# Substitutions at the interface of an antibody Fv with SpoIIID

SpoIIID is a transcriptional regulator of sporulation in Bacillota. The site considered here combined its amino-terminal residues with a largely helical stretch farther along the chain. All structures and binding effects described below were inferred by computation, and none was observed experimentally.

Target sequence: MNDHIYQRVIDIARYIASTKATVRAAAEKFGVSKSTVHKDVTERLGAVHAGLYAEVQEVLQYNKEVRHLRGGDATRRKYKG

Starting Fv: VH: QVQLQESGPGLVKPSETLSLTCTVSGFSVKSATWHWVRQAPGKGLEWLGVIIKNGDWYYNTPFTSRLTISVDTSKNQFSLKLSSVTAADTAVYYCARESDTELDHWGQGTLVTVSS VL: EIVLTQSPDFQSVTPKEKVTITCRASQSVSKYLHWYQQKPDQSPKLLIKHATTLASGIPSRFSGSGSGTDFTLTINSLEAEDAATYYCQQMYEIPMTFGQGTKLEIK

Residues are numbered sequentially along each chain. Antibody residues carry the prefix VH or VL, and unprefixed residues belong to the target. In the starting model, CDR-H2 lay against Met1, Glu43, Arg44, Ala47 and Val48, while CDR-L3 met Tyr6 and the segment from Val48 to Gly51. CDR-L1 and CDR-H3 both reached Ala50. Each design was made from, and compared with, the best sequence up to that point, called the template.

## 1. VH aspartate 56 to phenylalanine

Changing VH aspartate 56 to phenylalanine decreased predicted affinity, and the starting Fv remained the template. The aspartate had formed a salt bridge with Arg44 and rested against Met1. The variant could not be placed reliably, so its contacts were unknown. A phenyl ring cannot replace a carboxylate in an ion pair, which made loss of the salt bridge a plausible cause.

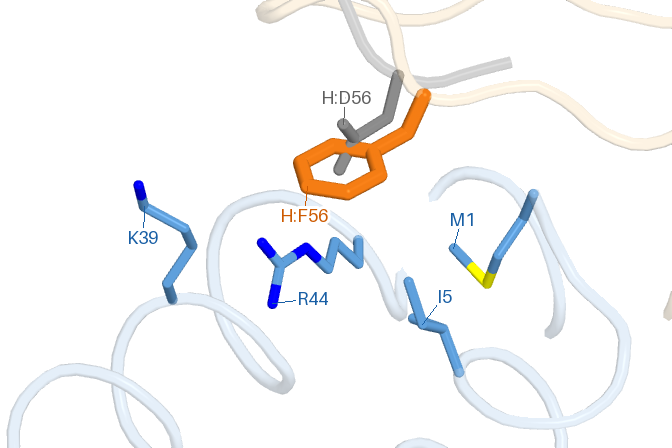
VH aspartate 56 to phenylalanine, with the old side chain in gray, the new one in orange, and target residues Met1, Ile5, Lys39 and Arg44 in blue. Each close-up shows one of several predicted models, with close polar atoms joined by dashes; the text counts only contacts that most of the models share.

## 2. VL tyrosine 92 to tryptophan and VL isoleucine 94 to glycine

The design combining VL tyrosine 92 to tryptophan with VL isoleucine 94 to glycine was predicted to bind worse and was set aside. In the template, VL Tyr92 lay against His49 and Gly51 and made backbone hydrogen bonds along that segment. VL Ile94 touched Tyr6 and Val48 and shared a main-chain hydrogen bond with the latter.

No dependable binding geometry emerged for the variant. Tryptophan added bulk, while glycine removed a hydrophobic side chain and may have loosened CDR-L3, but their effects could not be separated.

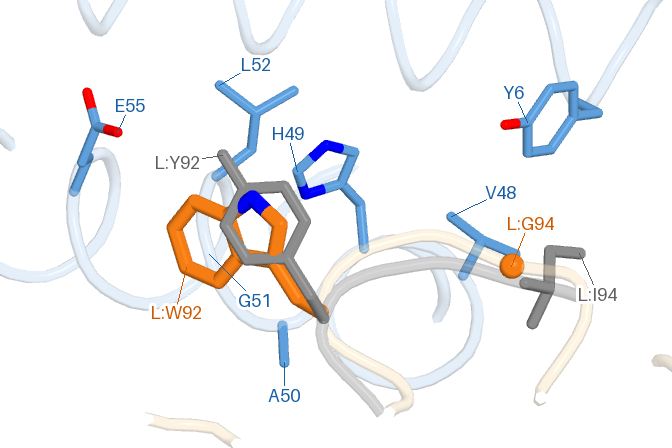
VL tyrosine 92 to tryptophan and VL isoleucine 94 to glycine, overlaid on the template near Tyr6, Val48, His49, Ala50 and Gly51.

## 3. VH tryptophan 57 to alanine

The substitution of VH tryptophan 57 to alanine was computed to be favorable, and this design became the template. The tryptophan, in CDR-H2, had leaned on Met1. Alanine gave up that contact and formed a backbone hydrogen bond with Asn2. Removing the large indole may have let the target's amino terminus settle more comfortably against the loop.

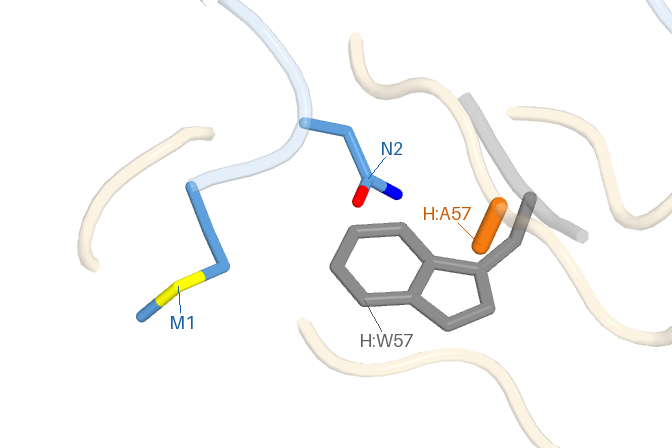
VH tryptophan 57 to alanine, beside Met1 and Asn2.

## 4. VL tyrosine 32 to leucine

The calculation disfavored VL tyrosine 32 to leucine, so the tyrosine stayed. At this CDR-L1 position both side chains touched Ala50, and the contacts alone did not explain the difference. A broad, flat ring may have covered the small helical residue better than a branched aliphatic group could.

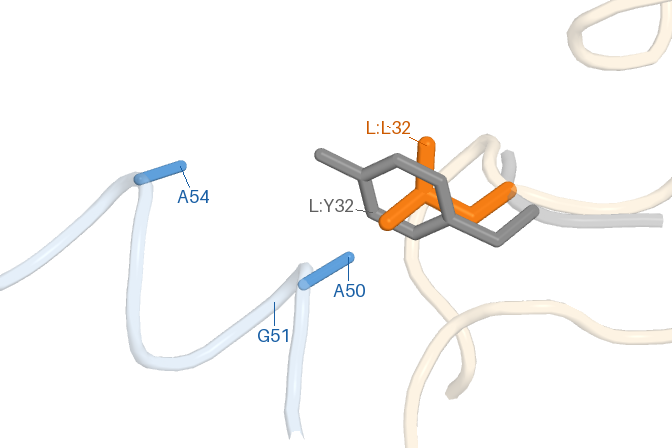
VL tyrosine 32 to leucine, facing Ala50, Gly51 and Ala54.

## 5. VH tyrosine 58 to valine and VL tyrosine 92 to asparagine

Predicted affinity decreased sharply when VH tyrosine 58 to valine was paired with VL tyrosine 92 to asparagine, and neither was kept. VH Tyr58 had covered Val48, while VL Tyr92 had covered His49 and Gly51 and bonded to the main chain of Ala50. The variant's placement was uncertain. Shrinking two aromatic residues probably removed packing surface from both antibody chains, although the share due to each was unknown.

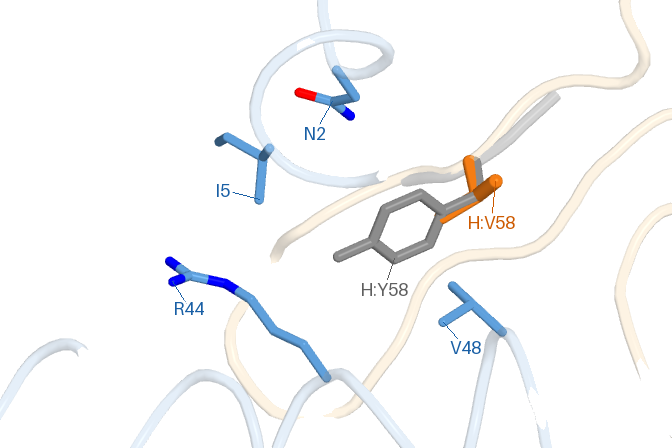
VH tyrosine 58 to valine, superimposed on the template near Asn2, Ile5, Arg44 and Val48.

## 6. VL tyrosine 92 to proline

The single substitution of VL tyrosine 92 to proline was computed to be strongly unfavorable, leaving the template unchanged. No trustworthy model of the complex resulted. Proline lacks the aromatic ring available for contact with His49 and Gly51, and its restricted backbone could also have disturbed the main-chain hydrogen bond to Ala50.

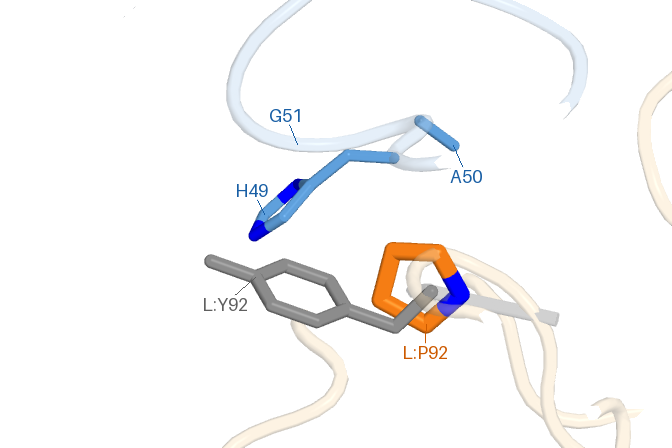
VL tyrosine 92 to proline, overlaid on the template beside His49, Ala50 and Gly51.

## 7. VL isoleucine 94 to phenylalanine

With VL isoleucine 94 changed to phenylalanine, the Fv was predicted to bind far worse, and isoleucine was retained. It had fitted against Tyr6 and Val48 while its backbone bonded to that of Val48. The new contacts could not be assigned with confidence. Since both residues are hydrophobic, shape was the likelier problem: a longer, rigid ring may have held the two backbones apart.

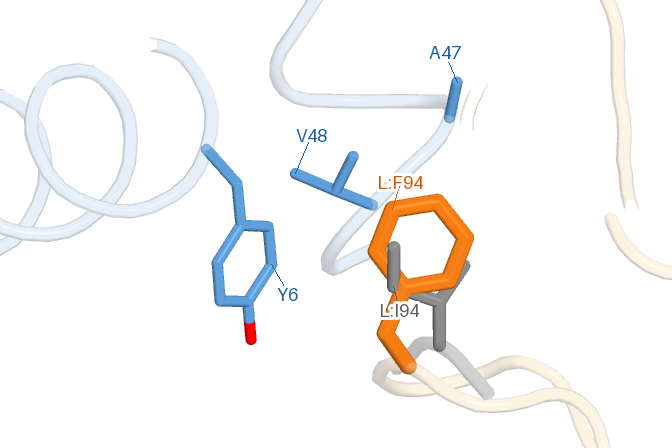
VL isoleucine 94 to phenylalanine, superimposed on the template near Tyr6, Ala47 and Val48.

## 8. VL glutamate 93 to proline and VL methionine 96 to phenylalanine

Together, VL glutamate 93 to proline and VL methionine 96 to phenylalanine were strongly disfavored by the calculation, and the design was dropped. VL Glu93 had lain against His49 and hydrogen-bonded to it, whereas VL Met96 had no consistent target contact.

The variant adopted no well-defined binding mode. Proline removed a polar side chain and constrained the loop between two residues that bonded to the target's backbone. That offered a reasonable explanation, but this design alone could not assign the loss to either substitution.

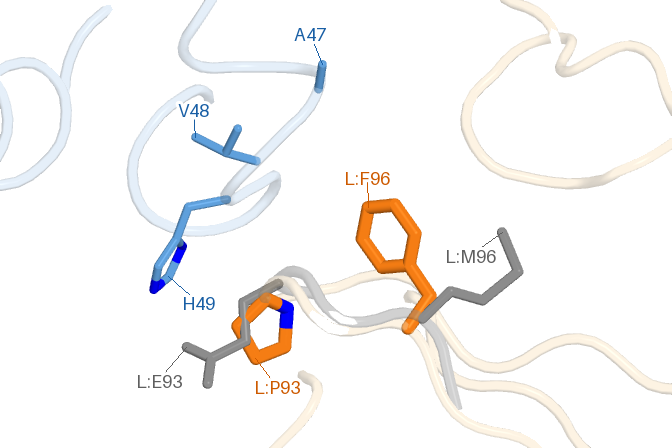
VL glutamate 93 to proline and VL methionine 96 to phenylalanine, overlaid on the template near Ala47, Val48 and His49.

## 9. VL tyrosine 32 to arginine

Changing VL tyrosine 32 to arginine greatly decreased predicted affinity, and the template stood. The tyrosine had rested on Ala50, but the arginine variant could not be positioned reliably. A methyl group offers nothing to compensate a charge removed from water, so arginine was probably a poorer match for this surface than leucine had been.

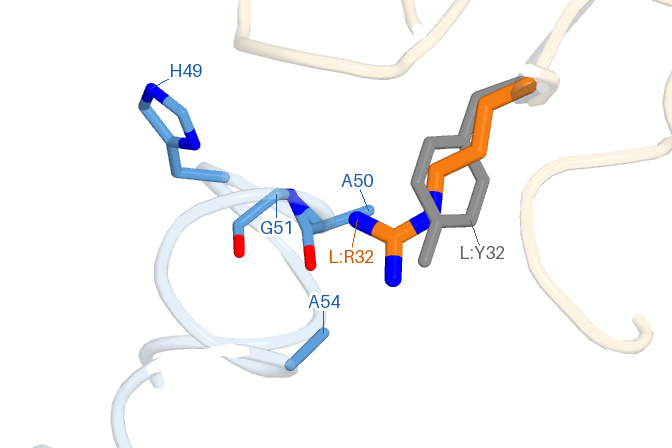
VL tyrosine 32 to arginine, superimposed on the template beside His49, Ala50, Gly51 and Ala54.

## 10. VH asparagine 54 to leucine

The design carrying VH asparagine 54 to leucine was predicted to bind far better and became the template. The asparagine, in CDR-H2, had hydrogen-bonded to Glu43. Leucine instead nestled against Lys39, Glu43 and Arg44.

Although these helical residues end in charged groups, their methylene segments can form a nonpolar surface. Covering that surface was probably worth more than a hydrogen bond made in competition with water.

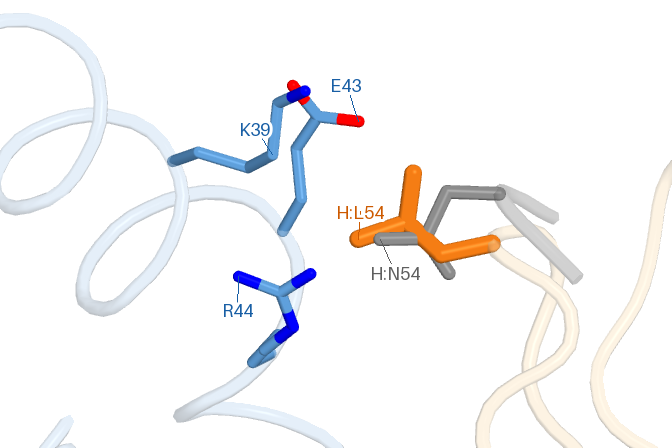
VH asparagine 54 to leucine, with Lys39, Glu43 and Arg44.

## 11. VH alanine 57 to tryptophan and VL methionine 96 to phenylalanine

The combination of VH alanine 57 to tryptophan and VL methionine 96 to phenylalanine was computed to be unfavorable and was not carried forward. The restored tryptophan preserved the backbone hydrogen bond to Asn2 and added packing against that residue, while VL Phe96 grazed Ala47 and Val48.

These added contacts did not account for the decline. The result agreed with the preference for alanine in design 3, although the accompanying substitution prevented a firm attribution.

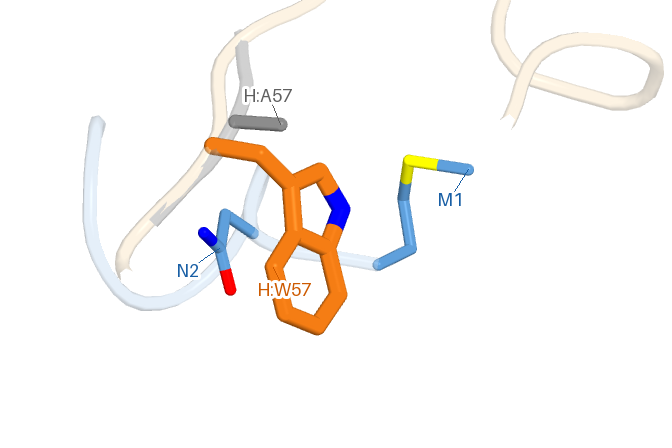
VH alanine 57 to tryptophan, beside Met1 and Asn2.

## 12. VH tyrosine 58 to phenylalanine

Predicted affinity was essentially unchanged by VH tyrosine 58 to phenylalanine, and the template kept its tyrosine. Both rings contacted Tyr6 and Val48, but tyrosine also reached Asn2, whereas phenylalanine reached Ile5. The hydroxyl therefore appeared dispensable, with the ring supplying the useful interaction.

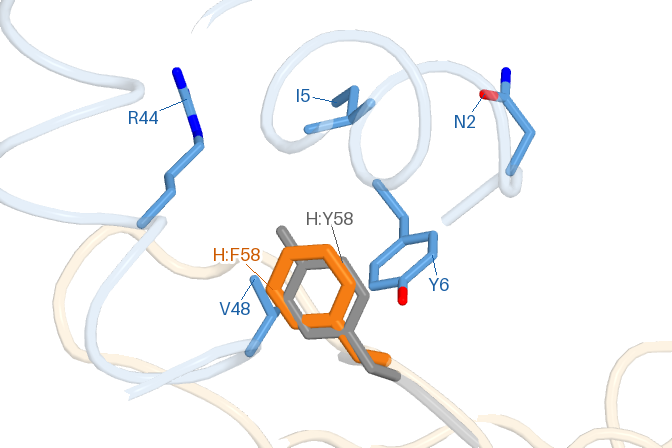
VH tyrosine 58 to phenylalanine, among Asn2, Ile5, Tyr6, Arg44 and Val48.

## 13. VH aspartate 56 to glutamate and VH tyrosine 58 to asparagine

The calculation strongly disfavored VH aspartate 56 to glutamate together with VH tyrosine 58 to asparagine, and both were discarded. Glutamate maintained the salt bridge with Arg44. Asparagine touched Met1 but lost the tyrosine's contacts with Asn2, Tyr6 and Val48. Between them, VH Ala57 exchanged its hydrogen bond to Asn2 for one with the main chain of Met1.

Loss of aromatic packing was a likely contributor, though a cost from the longer acidic side chain could not be excluded.

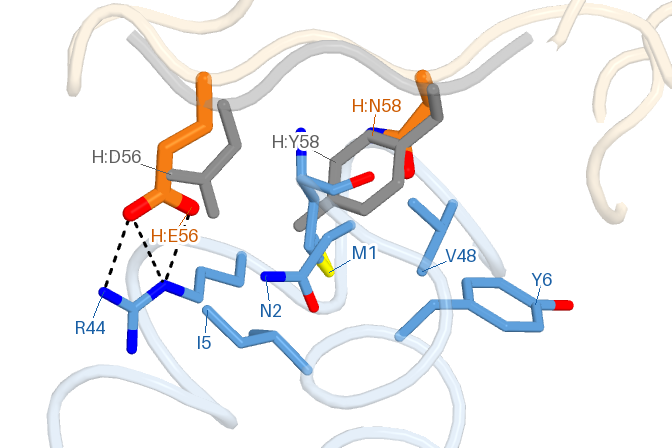
VH aspartate 56 to glutamate and VH tyrosine 58 to asparagine, with Met1, Asn2, Tyr6, Arg44 and Val48.

## 14. VH tyrosine 58 to phenylalanine and VL methionine 96 to phenylalanine

Pairing VH tyrosine 58 to phenylalanine with VL methionine 96 to phenylalanine increased predicted affinity, and both entered the template. VH Phe58 again met Ile5, Tyr6 and Val48. VL Phe96 made glancing contact with Ala47, where methionine had made no lasting contact, and VH Asp56 gained packing against its salt-bridge partner Arg44.

This design differed from design 12 only at VL position 96, which implicated that phenylalanine, at least alongside VH Phe58. Its faint contact hardly explained the gain, and it may instead have braced the neighboring loops. In designs 8 and 11, any such benefit was presumably absent or outweighed by the other substitution.

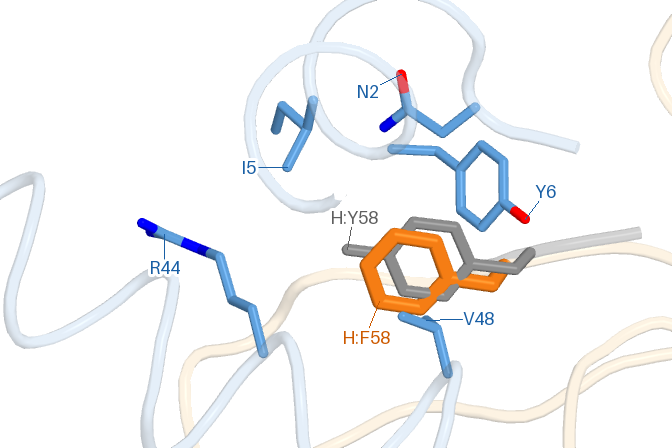
VH tyrosine 58 to phenylalanine, shown with Asn2, Ile5, Tyr6, Arg44 and Val48.

## 15. VL tyrosine 92 to methionine

The substitution of VL tyrosine 92 to methionine was computed to be highly unfavorable, so the template was retained. Methionine preserved the main-chain hydrogen bond with Ala50 and the contact with Gly51, but no longer lay against His49. This suggested that contact between the tyrosine and the histidine was important, and that the backbone bond could not make up for its loss.

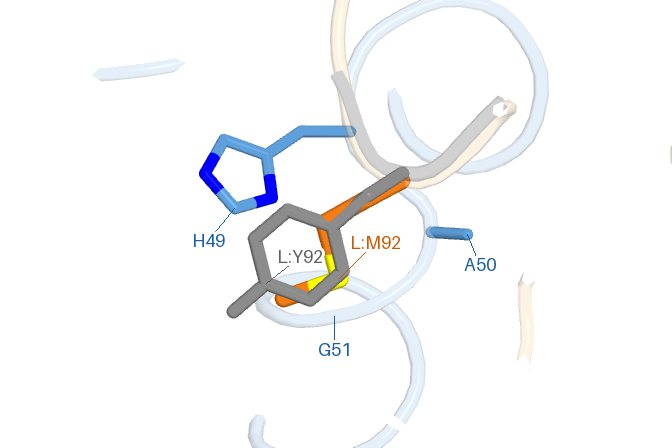
VL tyrosine 92 to methionine, beside His49, Ala50 and Gly51.

## 16. VL glutamate 93 to asparagine

With VL glutamate 93 changed to asparagine, the design was predicted to bind worse and was not adopted. Asparagine still touched His49, but hydrogen-bonded to Tyr6 in place of the histidine. The exchange was evidently unequal, perhaps because the reach and charge of glutamate suited the imidazole better.

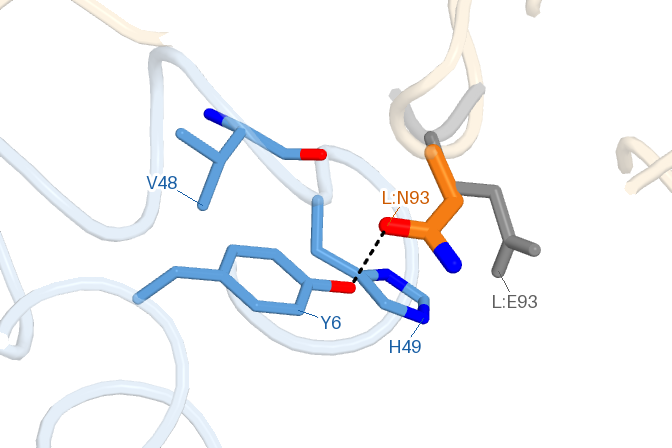
VL glutamate 93 to asparagine, near Tyr6, Val48 and His49.

## The resulting Fv and the preferences of the site

Design 14 was the best overall. It had a confidently modelled interface and was predicted to bind far better than the starting Fv. It carried VH asparagine 54 to leucine, VH tryptophan 57 to alanine, VH tyrosine 58 to phenylalanine and VL methionine 96 to phenylalanine.

Final Fv: VH: QVQLQESGPGLVKPSETLSLTCTVSGFSVKSATWHWVRQAPGKGLEWLGVIIKLGDAFYNTPFTSRLTISVDTSKNQFSLKLSSVTAADTAVYYCARESDTELDHWGQGTLVTVSS VL: EIVLTQSPDFQSVTPKEKVTITCRASQSVSKYLHWYQQKPDQSPKLLIKHATTLASGIPSRFSGSGSGTDFTLTINSLEAEDAATYYCQQMYEIPFTFGQGTKLEIK

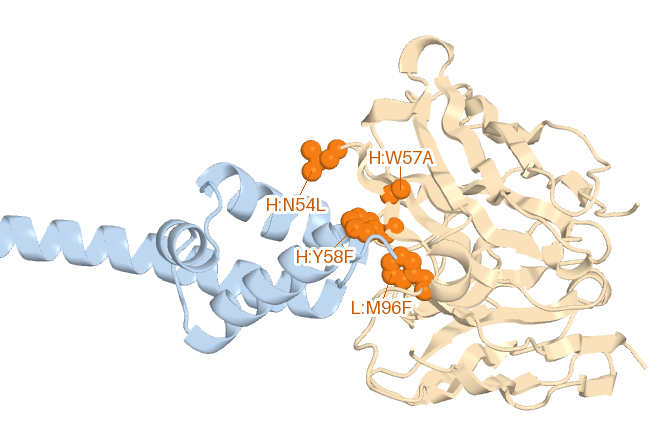
The whole final complex, with SpoIIID in pale blue, the Fv in pale orange and the side chains that differ from the start as orange spheres.

In CDR-H2, the predictions favored a nonpolar leucine at VH 54 against Glu43 and Arg44, an aspartate at VH 56 paired with Arg44, and a small residue at VH 57. VH 58 was best served by an aromatic ring over Tyr6 and Val48, with or without a hydroxyl. In the light chain, they favored tyrosines at VL 32 over Ala50 and at VL 92 against His49 and Gly51, a glutamate at VL 93 bonded to His49, and an isoleucine at VL 94 against Tyr6 and Val48. Phenylalanine at VL 96 was favored in the company of VH Phe58.

The predictions argued against replacing the aromatic contact residues with nonaromatic ones, putting a positive charge over Ala50, or placing bulky rings at VH 56, VH 57 or VL 94. They also disfavored the designs with proline or glycine within VL 92 to 94, the stretch whose backbone bonded to Val48 and Ala50.